# Mutations in a minibinder against a Streptosporangiales hemerythrin domain-containing protein

Target sequence, possibly a single domain of the protein: MHLRLREELAALREDVDTHLDGGPRRPRDLRTHCLAFCSALQRHHTGEDGGAFPALAEQFPGLRPVLDELRRDHVLVEDSLRRLQALLDDLDEKADATEVRTELDSLAALMETHFVYEEKRIVAALNGLKVPGWDRTRPDFLRIG

Starting binder, 78 residues: SLSRLLDTLTIAFEVVMEAADRMPPDEIIELIEALLDLLPRESERIAGEPGGERVQEVIRYMARRLRDELDEVRERHQ

In silico complex, binder last:
């Protein structure tokens, strides 16, 4: 899951760069692309907050502090998504191209920092616990590809 | 640019987090501390730039996660 989201964000950043360099060729496509990415990231967090993290916390109570921190990170990401969506609603009229680029780049850094921390803490904790069947039931967000 | 700064700091964060369990603890502590010293300086340098406040928020978040990792490394090696 994280690999796909990373790839989708990289494609979105490239699309934004092309739009800002080339002007009006793809305004509606850019907005559609951003909204699709925001939806995908929101679905990922909803699955973690409402499903995967509660299940991990129940099976591995020692992870609760880490999972609580990760859920708080999702709030920061959600705030960034809302800001980006608001800017894109005004793209044709009021949006500053620099402001759009800065918010997207900030989202990218925020998301990658969060993904790296999440992957490290959850995988390390599970490996340290030597859980039977861990290799067969590895959570989807830990898969690459 | 702010974009280049964010990309550079993100790469630095990734490198540190990947290296944390592979390097001697005194070396990784020094690396994390060096990065934690750099982040406020970069945050101050970009103050007042358009979008700088937003980037400062991201830098504070990165610093928080680096400090958390620093605490983890110190606890493992006491």
């Amino acid at each position: 899951m994280h690999l796909r989201l990373r790839e989708e964000l990289a494609a979105l950043r490239e699309d934004v760069d092309t739009h800002l360099d080339g002007g009006p060729r793809r305004p509606r496509d850019l907005r559609t692309h951003c909204l699709a990415f925001c939806s995908a990231l929101q679905r990922h967090h909803t699955g973690e907050d409402g499903g995967a993290f509660p299940a991990l916390a129940e099976q591995f109570p020692g992870l609760r502090p880490v999972l609580d921190e990760l859920r708080r990170d999702h709030v920061l990401v959600e705030d960034s998504l809302r800001r980006l969506q608001a800017l894109l609603d005004d793209l044709d009229e009021k949006a500053d191209a620099t402001e759009v680029r800065t918010e997207l780049d900030s989202l990218a850094a925020l998301m990658e920092t969060h993904f790296v921390y999440e992957e490290k803490r959850i995988v390390a904790a599970l490996n340290g616990l030597k859980v039977p069947g861990w290799d067969r039931t590895r959570p989807d967000f830990l898969r690459i590809g | 640019s702010l974009s280049r700064l964010l990309d550079t700091l993100t790469i630095a964060f990734e490198v540190v987090m990947e290296a944390a369990d592979r390097m001697p603890p005194d070396e990784i502590i020094e690396l994390i501390e060096a990065l934690l010293d750099l982040l406020p300086r970069e945050s101050e340098r970009i103050a007042g730039e358009p979008g700088g406040e937003r980037v400062q928020e991201v830098i504070r978040y990165m610093a928080r996660r680096l400090r958390d990792e620093l605490d983890e490394v110190r606890e493992r090696h006491q």

The site lies on target helices, where Leu76, Ala109, Leu110, Thr113, Val116 and Tyr117 form a largely nonpolar surface. Around it sit the target's acidic Asp73, Glu103, Asp105 and Glu112 and basic Arg13, Arg83 and Lys120. The binder meets this site with helices 1 and 3.

All structures and outcomes here are computed, and none is measured. Each mutant is built on and compared with the incumbent, the best design so far. Mutated positions are always the binder's.

## Ser3 to Arg

Mutating Ser3 to Arg raises the predicted affinity. The serine, in helix 1, hydrogen-bonds to target Asp105. The arginine forms salt bridges with target Asp105 and Asp17 and rests against Arg101. Reaching these acids apparently outweighs repulsion from target Arg13 and Arg101. This mutant becomes the incumbent.

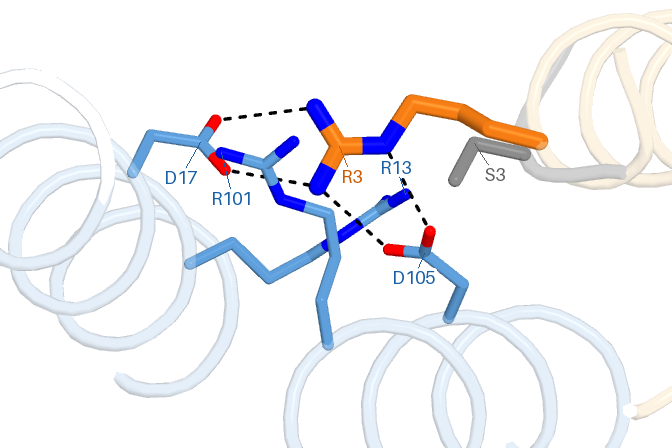
Ser3 to Arg, with the old side chain gray, the new one orange, and target Arg13, Asp17, Arg101 and Asp105 blue. In every panel, a dashed line is a polar contact in that particular model; only those that persist from model to model count as bonds in the text.

## Ala20 to Ser

After Ala20 to Ser, the binder is expected to bind about as before. The helix 1 alanine only grazes target Lys120, whereas the serine hydrogen-bonds to it. That bond may do little more than replace bonds to water. The incumbent stays.

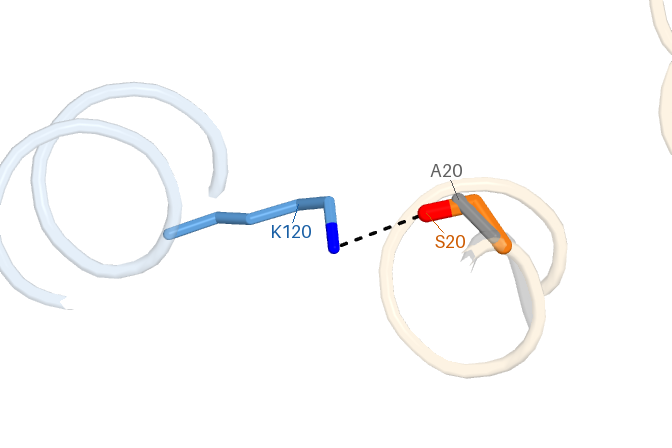
Ala20 to Ser beside target Lys120.

## Arg3 to Gln, Glu14 to Val, Arg54 to Leu

Following Arg3 to Gln, Glu14 to Val and Arg54 to Leu, the binder is predicted to bind far less tightly. No reliable complex emerges, so only the old contacts offer clues. Gln3 lacks the charge for the new salt bridges. Leu54, in helix 3, cannot reproduce the arginine's salt bridge to target Glu103 or its hydrogen bond to Ser80. Any relief from removing Glu14's charge beside target Glu112 is insufficient.

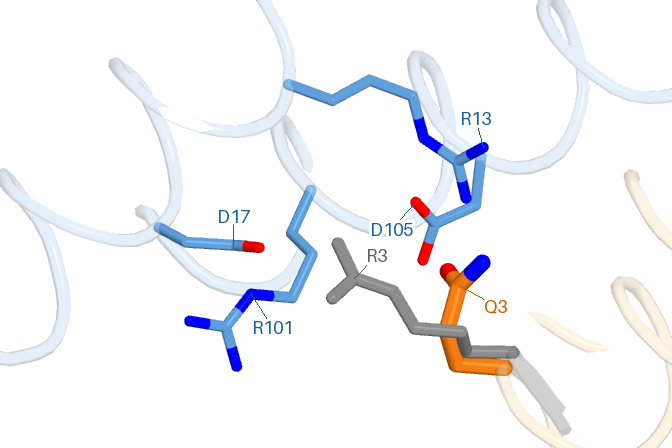
Arg3 to Gln overlaid on the incumbent's pose, with target Arg13, Asp17, Arg101 and Asp105.

## Ala20 to Asp, Arg65 to Glu, Glu69 to Lys

The computed affinity of the mutant with Ala20 to Asp, Arg65 to Glu and Glu69 to Lys sinks far below the incumbent's, and its placement is uncertain. In helix 3, Arg65 normally pairs with target Asp73 and lies against Tyr117, while binder Glu69 pairs with target Lys120. Both reversals would turn attraction into repulsion, which Asp20 near that lysine apparently cannot offset.

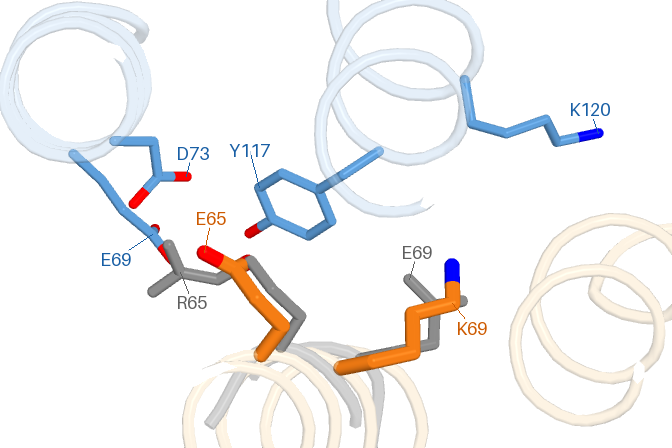
Arg65 to Glu and Glu69 to Lys, with target Glu69, Asp73, Tyr117 and Lys120.

## Arg54 to Tyr

For Arg54 to Tyr, the predicted outcome is a large loss of affinity, with no dependable binding mode. This single change shows that the position matters. Besides its polar bonds, the arginine lies along target Arg83 and Ser106. Tyrosine removes the like charge near Arg83 but cannot form the salt bridge to target Glu103, and its rigid ring may fit poorly.

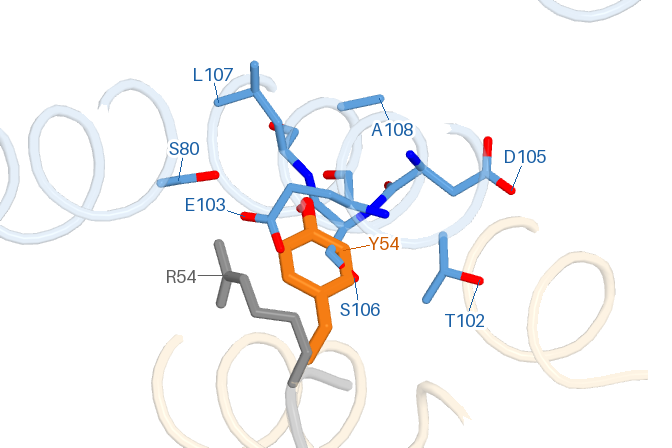
Arg54 to Tyr overlaid on the incumbent's pose, near target Ser80, Glu103 and Ser106.

## Thr10 to Val, Ile28 to Gln, Arg54 to Ala

Together, Thr10 to Val, Ile28 to Gln and Arg54 to Ala sharply lower the predicted affinity and leave the complex poorly defined. Thr10 sits against target Glu112, and Ile28, in helix 2, has no lasting target contact. Losing Arg54 is again a plausible cause, though the other mutations may contribute.

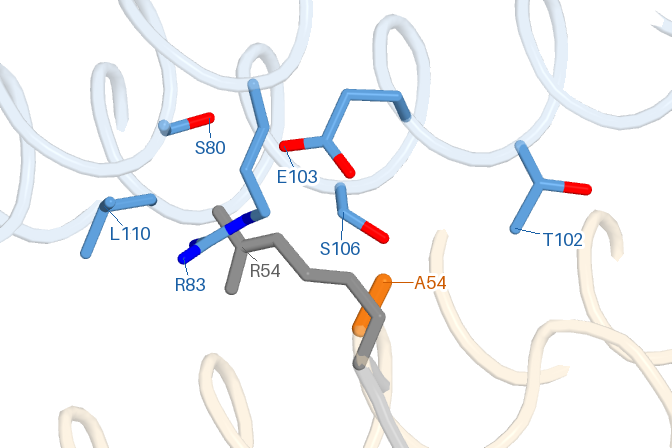
Arg54 to Ala overlaid on the incumbent's pose, near target Ser80, Arg83, Glu103 and Ser106.

## Glu57 to Leu

After Glu57 to Leu, the binder is expected to bind far more loosely, and it cannot be placed with confidence. The helix 3 glutamate forms a salt bridge with target Arg83. Leucine would leave that charge without its partner, close to binder Arg54, which may explain the loss.

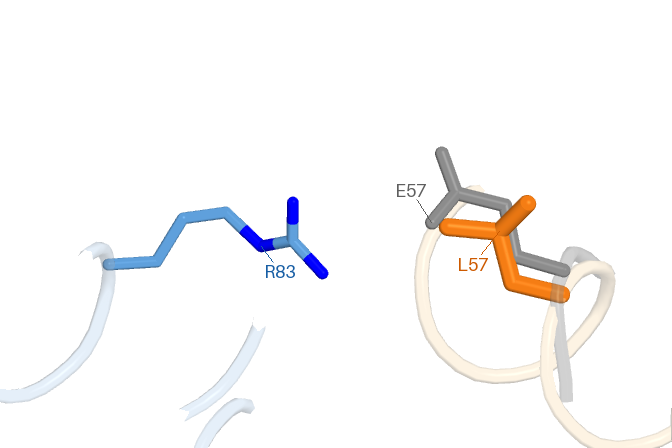
Glu57 to Leu overlaid on the incumbent's pose, with target Arg83.

## Glu57 to Gly, Val58 to Lys, Glu69 to Ser

Following Glu57 to Gly, Val58 to Lys and Glu69 to Ser, predicted binding is much weaker, without a convincing complex. The glutamates' salt bridges to target Arg83 and Lys120 can no longer form, and glycine may loosen the helix. Lysine also puts a long, charged side chain where valine fits against target Ser106 and Ala109. These effects cannot be separated.

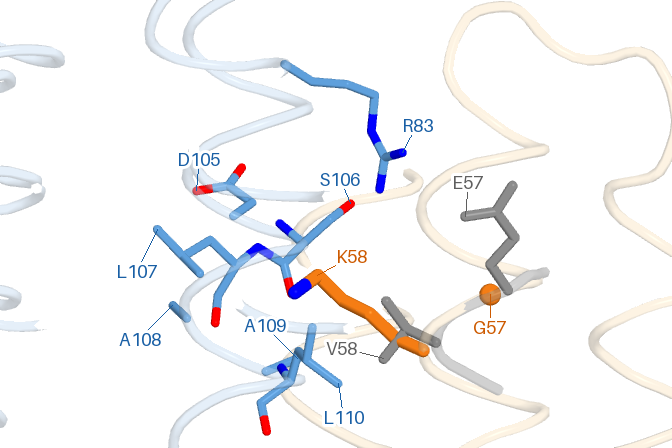
Val58 to Lys and Glu57 to Gly overlaid on the incumbent's pose, near target Arg83, Ser106 and Ala109.

## Asp7 to Val, Arg64 to Met, Asp68 to Lys

The computed affinity of the mutant with Asp7 to Val, Arg64 to Met and Asp68 to Lys stays about level with the incumbent's. Lys68 turns a repulsion with target Glu69 into a salt bridge, but Val7 gives up the bridge to target Arg13. Met64 loses only glancing contacts, and binder Val58 and Met62 lose packing against target Ala109 and Thr113, respectively. Gains and losses may cancel, and the incumbent stays.

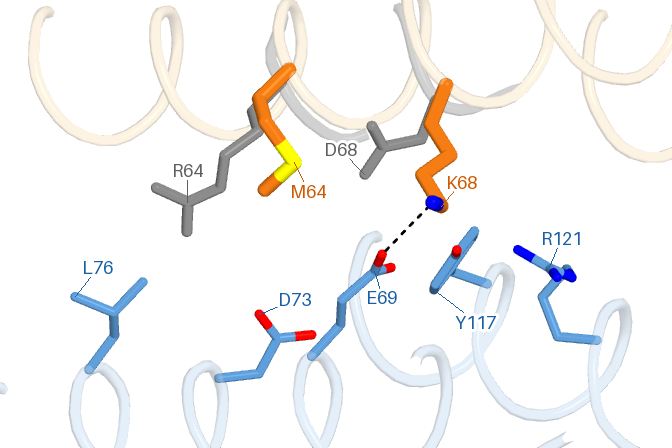
Asp68 to Lys and Arg64 to Met, near target Glu69, Asp73, Leu76 and Tyr117.

## Arg3 to Ser, Glu14 to Ala, Tyr61 to Val

For Arg3 to Ser, Glu14 to Ala and Tyr61 to Val, the prediction is little change in affinity. Tyr61, in helix 3, hydrogen-bonds to target Asp73 and nestles against Leu76, Leu110, Thr113 and His114, a pocket that valine hardly reaches. Ser3 reverts to a hydrogen bond with target Asp105, and the bridge from Arg54 to target Glu103 disappears. In return, Ala14 removes the repulsion with target Glu112, and binder Arg64 pairs with target Glu69. The contacts do not fully explain this tolerance, and the mutations are not kept.

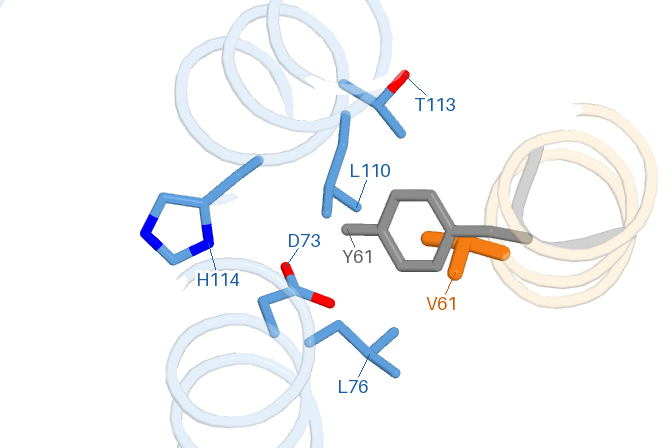
Tyr61 to Val, with target Asp73, Leu76, Leu110, Thr113 and His114.

## Leu66 to Ala

Leu66 to Ala neither raises nor lowers the predicted affinity appreciably. Neither side chain at this helix 3 position holds a contact with the target, and the incumbent stays.

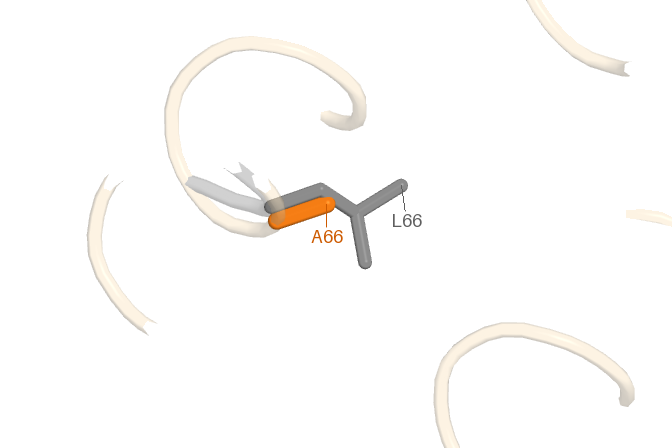
Leu66 to Ala, with no target residue close enough to be drawn.

## Arg3 to Asp, Leu6 to Asp, Asp21 to Gln

After Arg3 to Asp, Leu6 to Asp and Asp21 to Gln, the binder is expected to bind far more weakly, in no well-defined orientation. Both new aspartates would sit near target Asp105, one replacing a salt bridge and the other a leucine that also covers target Ser106 and Ala109. Gln21 gives up the ionic pairing with target Lys120. Each change could contribute.

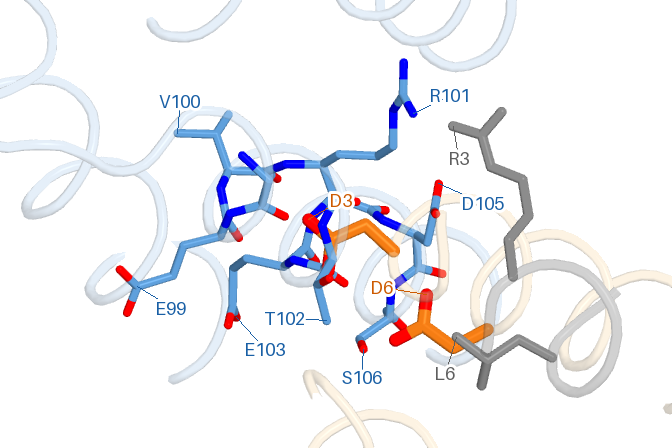
Arg3 to Asp and Leu6 to Asp overlaid on the incumbent's pose, near target Arg101, Asp105 and Ser106.

## Phe13 to Ser

Following Phe13 to Ser, the binder is predicted to bind about as tightly as the incumbent, which stays. The helix 1 ring lies on target Thr113 and Val116, while serine just brushes Thr113. Binder Met62 shifts from target Thr113 to Ala109, and binder Arg65 gains contact with Thr113, perhaps compensating.

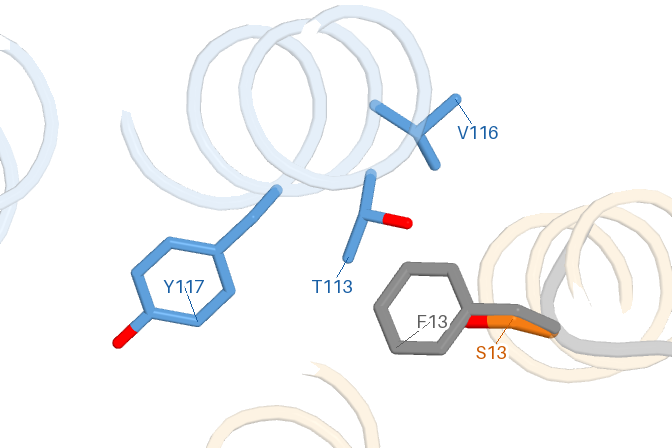
Phe13 to Ser, with target Thr113, Val116 and Tyr117.

## Thr10 to Leu, Tyr61 to Asn, Arg65 to Asn

The computed affinity of the mutant with Thr10 to Leu, Tyr61 to Asn and Arg65 to Asn falls far below the incumbent's, and no trustworthy arrangement is found. Both binder residues that bond to target Asp73 are replaced, and Leu10 adds bulk beside target Glu112. Since a mutant with Val61 held level, losing the tyrosine alone may not account for the drop.

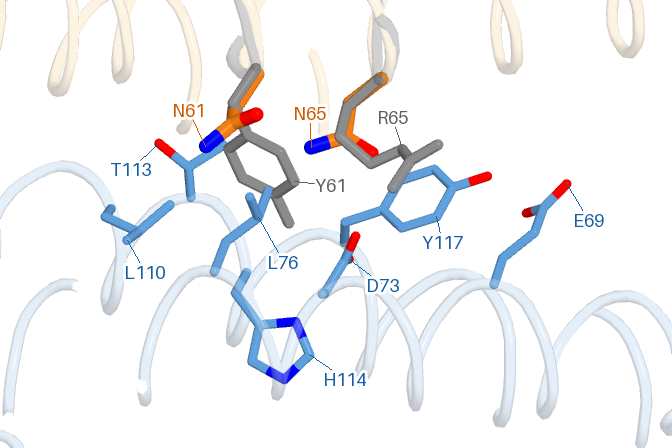
Tyr61 to Asn and Arg65 to Asn overlaid on the incumbent's pose, near target Asp73, Leu110, Thr113 and Tyr117.

## Phe13 to Trp

For Phe13 to Trp, the predicted outcome is a large loss of affinity. Tryptophan keeps the contacts with target Thr113 and Val116 and adds Tyr117, while binder Glu14 gains contact with Val116. These contacts do not explain the loss. Given that serine is tolerated, the larger ring may strain the fit.

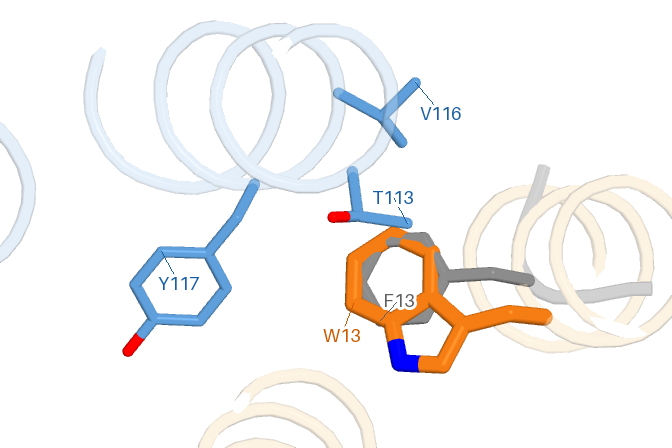
Phe13 to Trp, with target Thr113, Val116 and Tyr117.

## Leu2 to Ile, Leu39 to Ile, Val55 to Ala

Together, Leu2 to Ile, Leu39 to Ile and Val55 to Ala greatly raise the predicted affinity. Position 2 in helix 1 and position 39 in helix 2 make no persistent target contact before or after. Position 55 in helix 3 only skims target Ser106 in either form. Direct contacts thus offer no explanation, although the binder's own helices may pack better. No single mutation can be credited, and all three pass into the new incumbent.

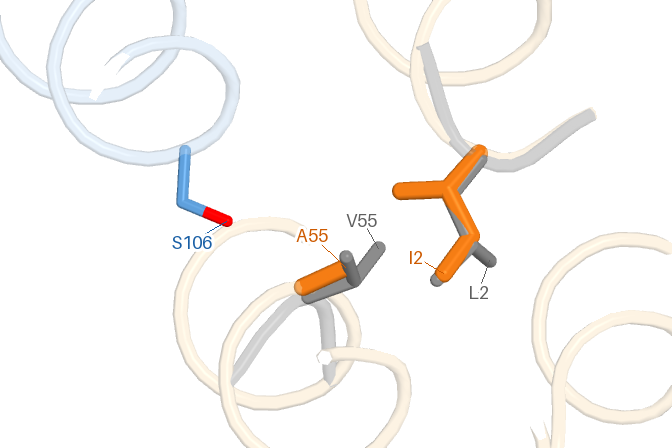
Val55 to Ala and Leu2 to Ile, with target Ser106.

## Thr8 to Pro, Arg54 to Ala, Ile59 to Val

After Thr8 to Pro, Arg54 to Ala and Ile59 to Val, the binder is expected to bind far more loosely, and it docks differently. Ala54 loses the arginine's contacts with target Arg83 and Glu103. Position 8, previously clear of the target, now touches target Val131, and position 59 remains out of contact. Proline may distort helix 1, compounding the loss of Arg54. The incumbent stays.

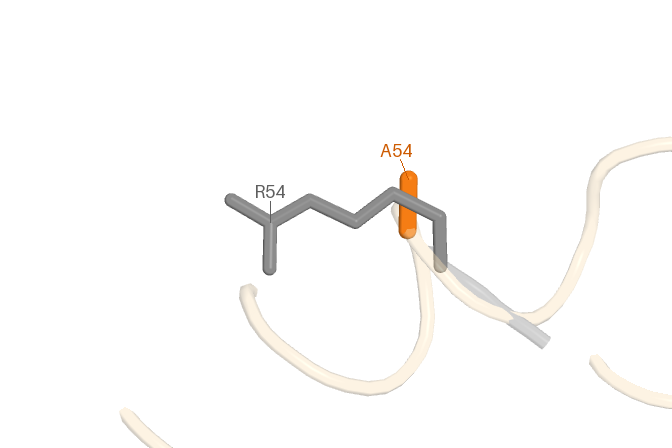
Arg54 to Ala, with the old binder overlaid on the new pose and no target residue close enough to be drawn.

## Final design and what the target favors

The best design carries Leu2 to Ile, Ser3 to Arg, Leu39 to Ile and Val55 to Ala. Its interface is confidently modelled, and its predicted affinity is far above the starting binder's.

Final sequence: SIRRLLDTLTIAFEVVMEAADRMPPDEIIELIEALLDLIPRESERIAGEPGGERAQEVIRYMARRLRDELDEVRERHQ

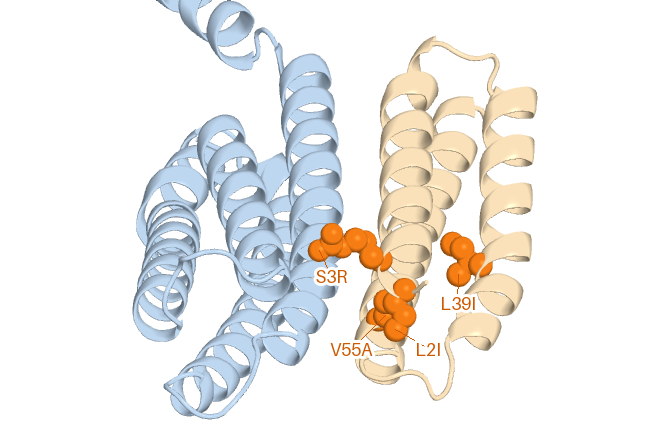
The final complex, with the target pale blue, the binder pale orange and side chains that differ from the start as orange spheres.

The predictions favor charges matched to the rim of the site. Arginine at binder position 3 reaches target Asp17 and Asp105, and arginine at 54 pairs with target Glu103. Every mutant replacing Arg54 fares far worse. Glu57 near target Arg83 also appears worth keeping, although its salt bridge is absent from the final model. Combined mutations give less direct support for Arg65 opposite target Asp73, and for binder Asp21 and Glu69 around target Lys120.

In the center, binder Leu6, Phe13, Met17, Val58, Tyr61 and Met62 cover the largely nonpolar surface with uncharged side chains. Position 13 tolerates serine, and position 61 tolerates valine in one combination, so more contact does not guarantee higher predicted affinity. The predictions disfavor tryptophan at 13 and mutants that reverse paired charges, put charges at 6 or 58, or place proline within helix 1. They favor Ile2, Ile39 and Ala55 as a set, even though these residues scarcely meet the target.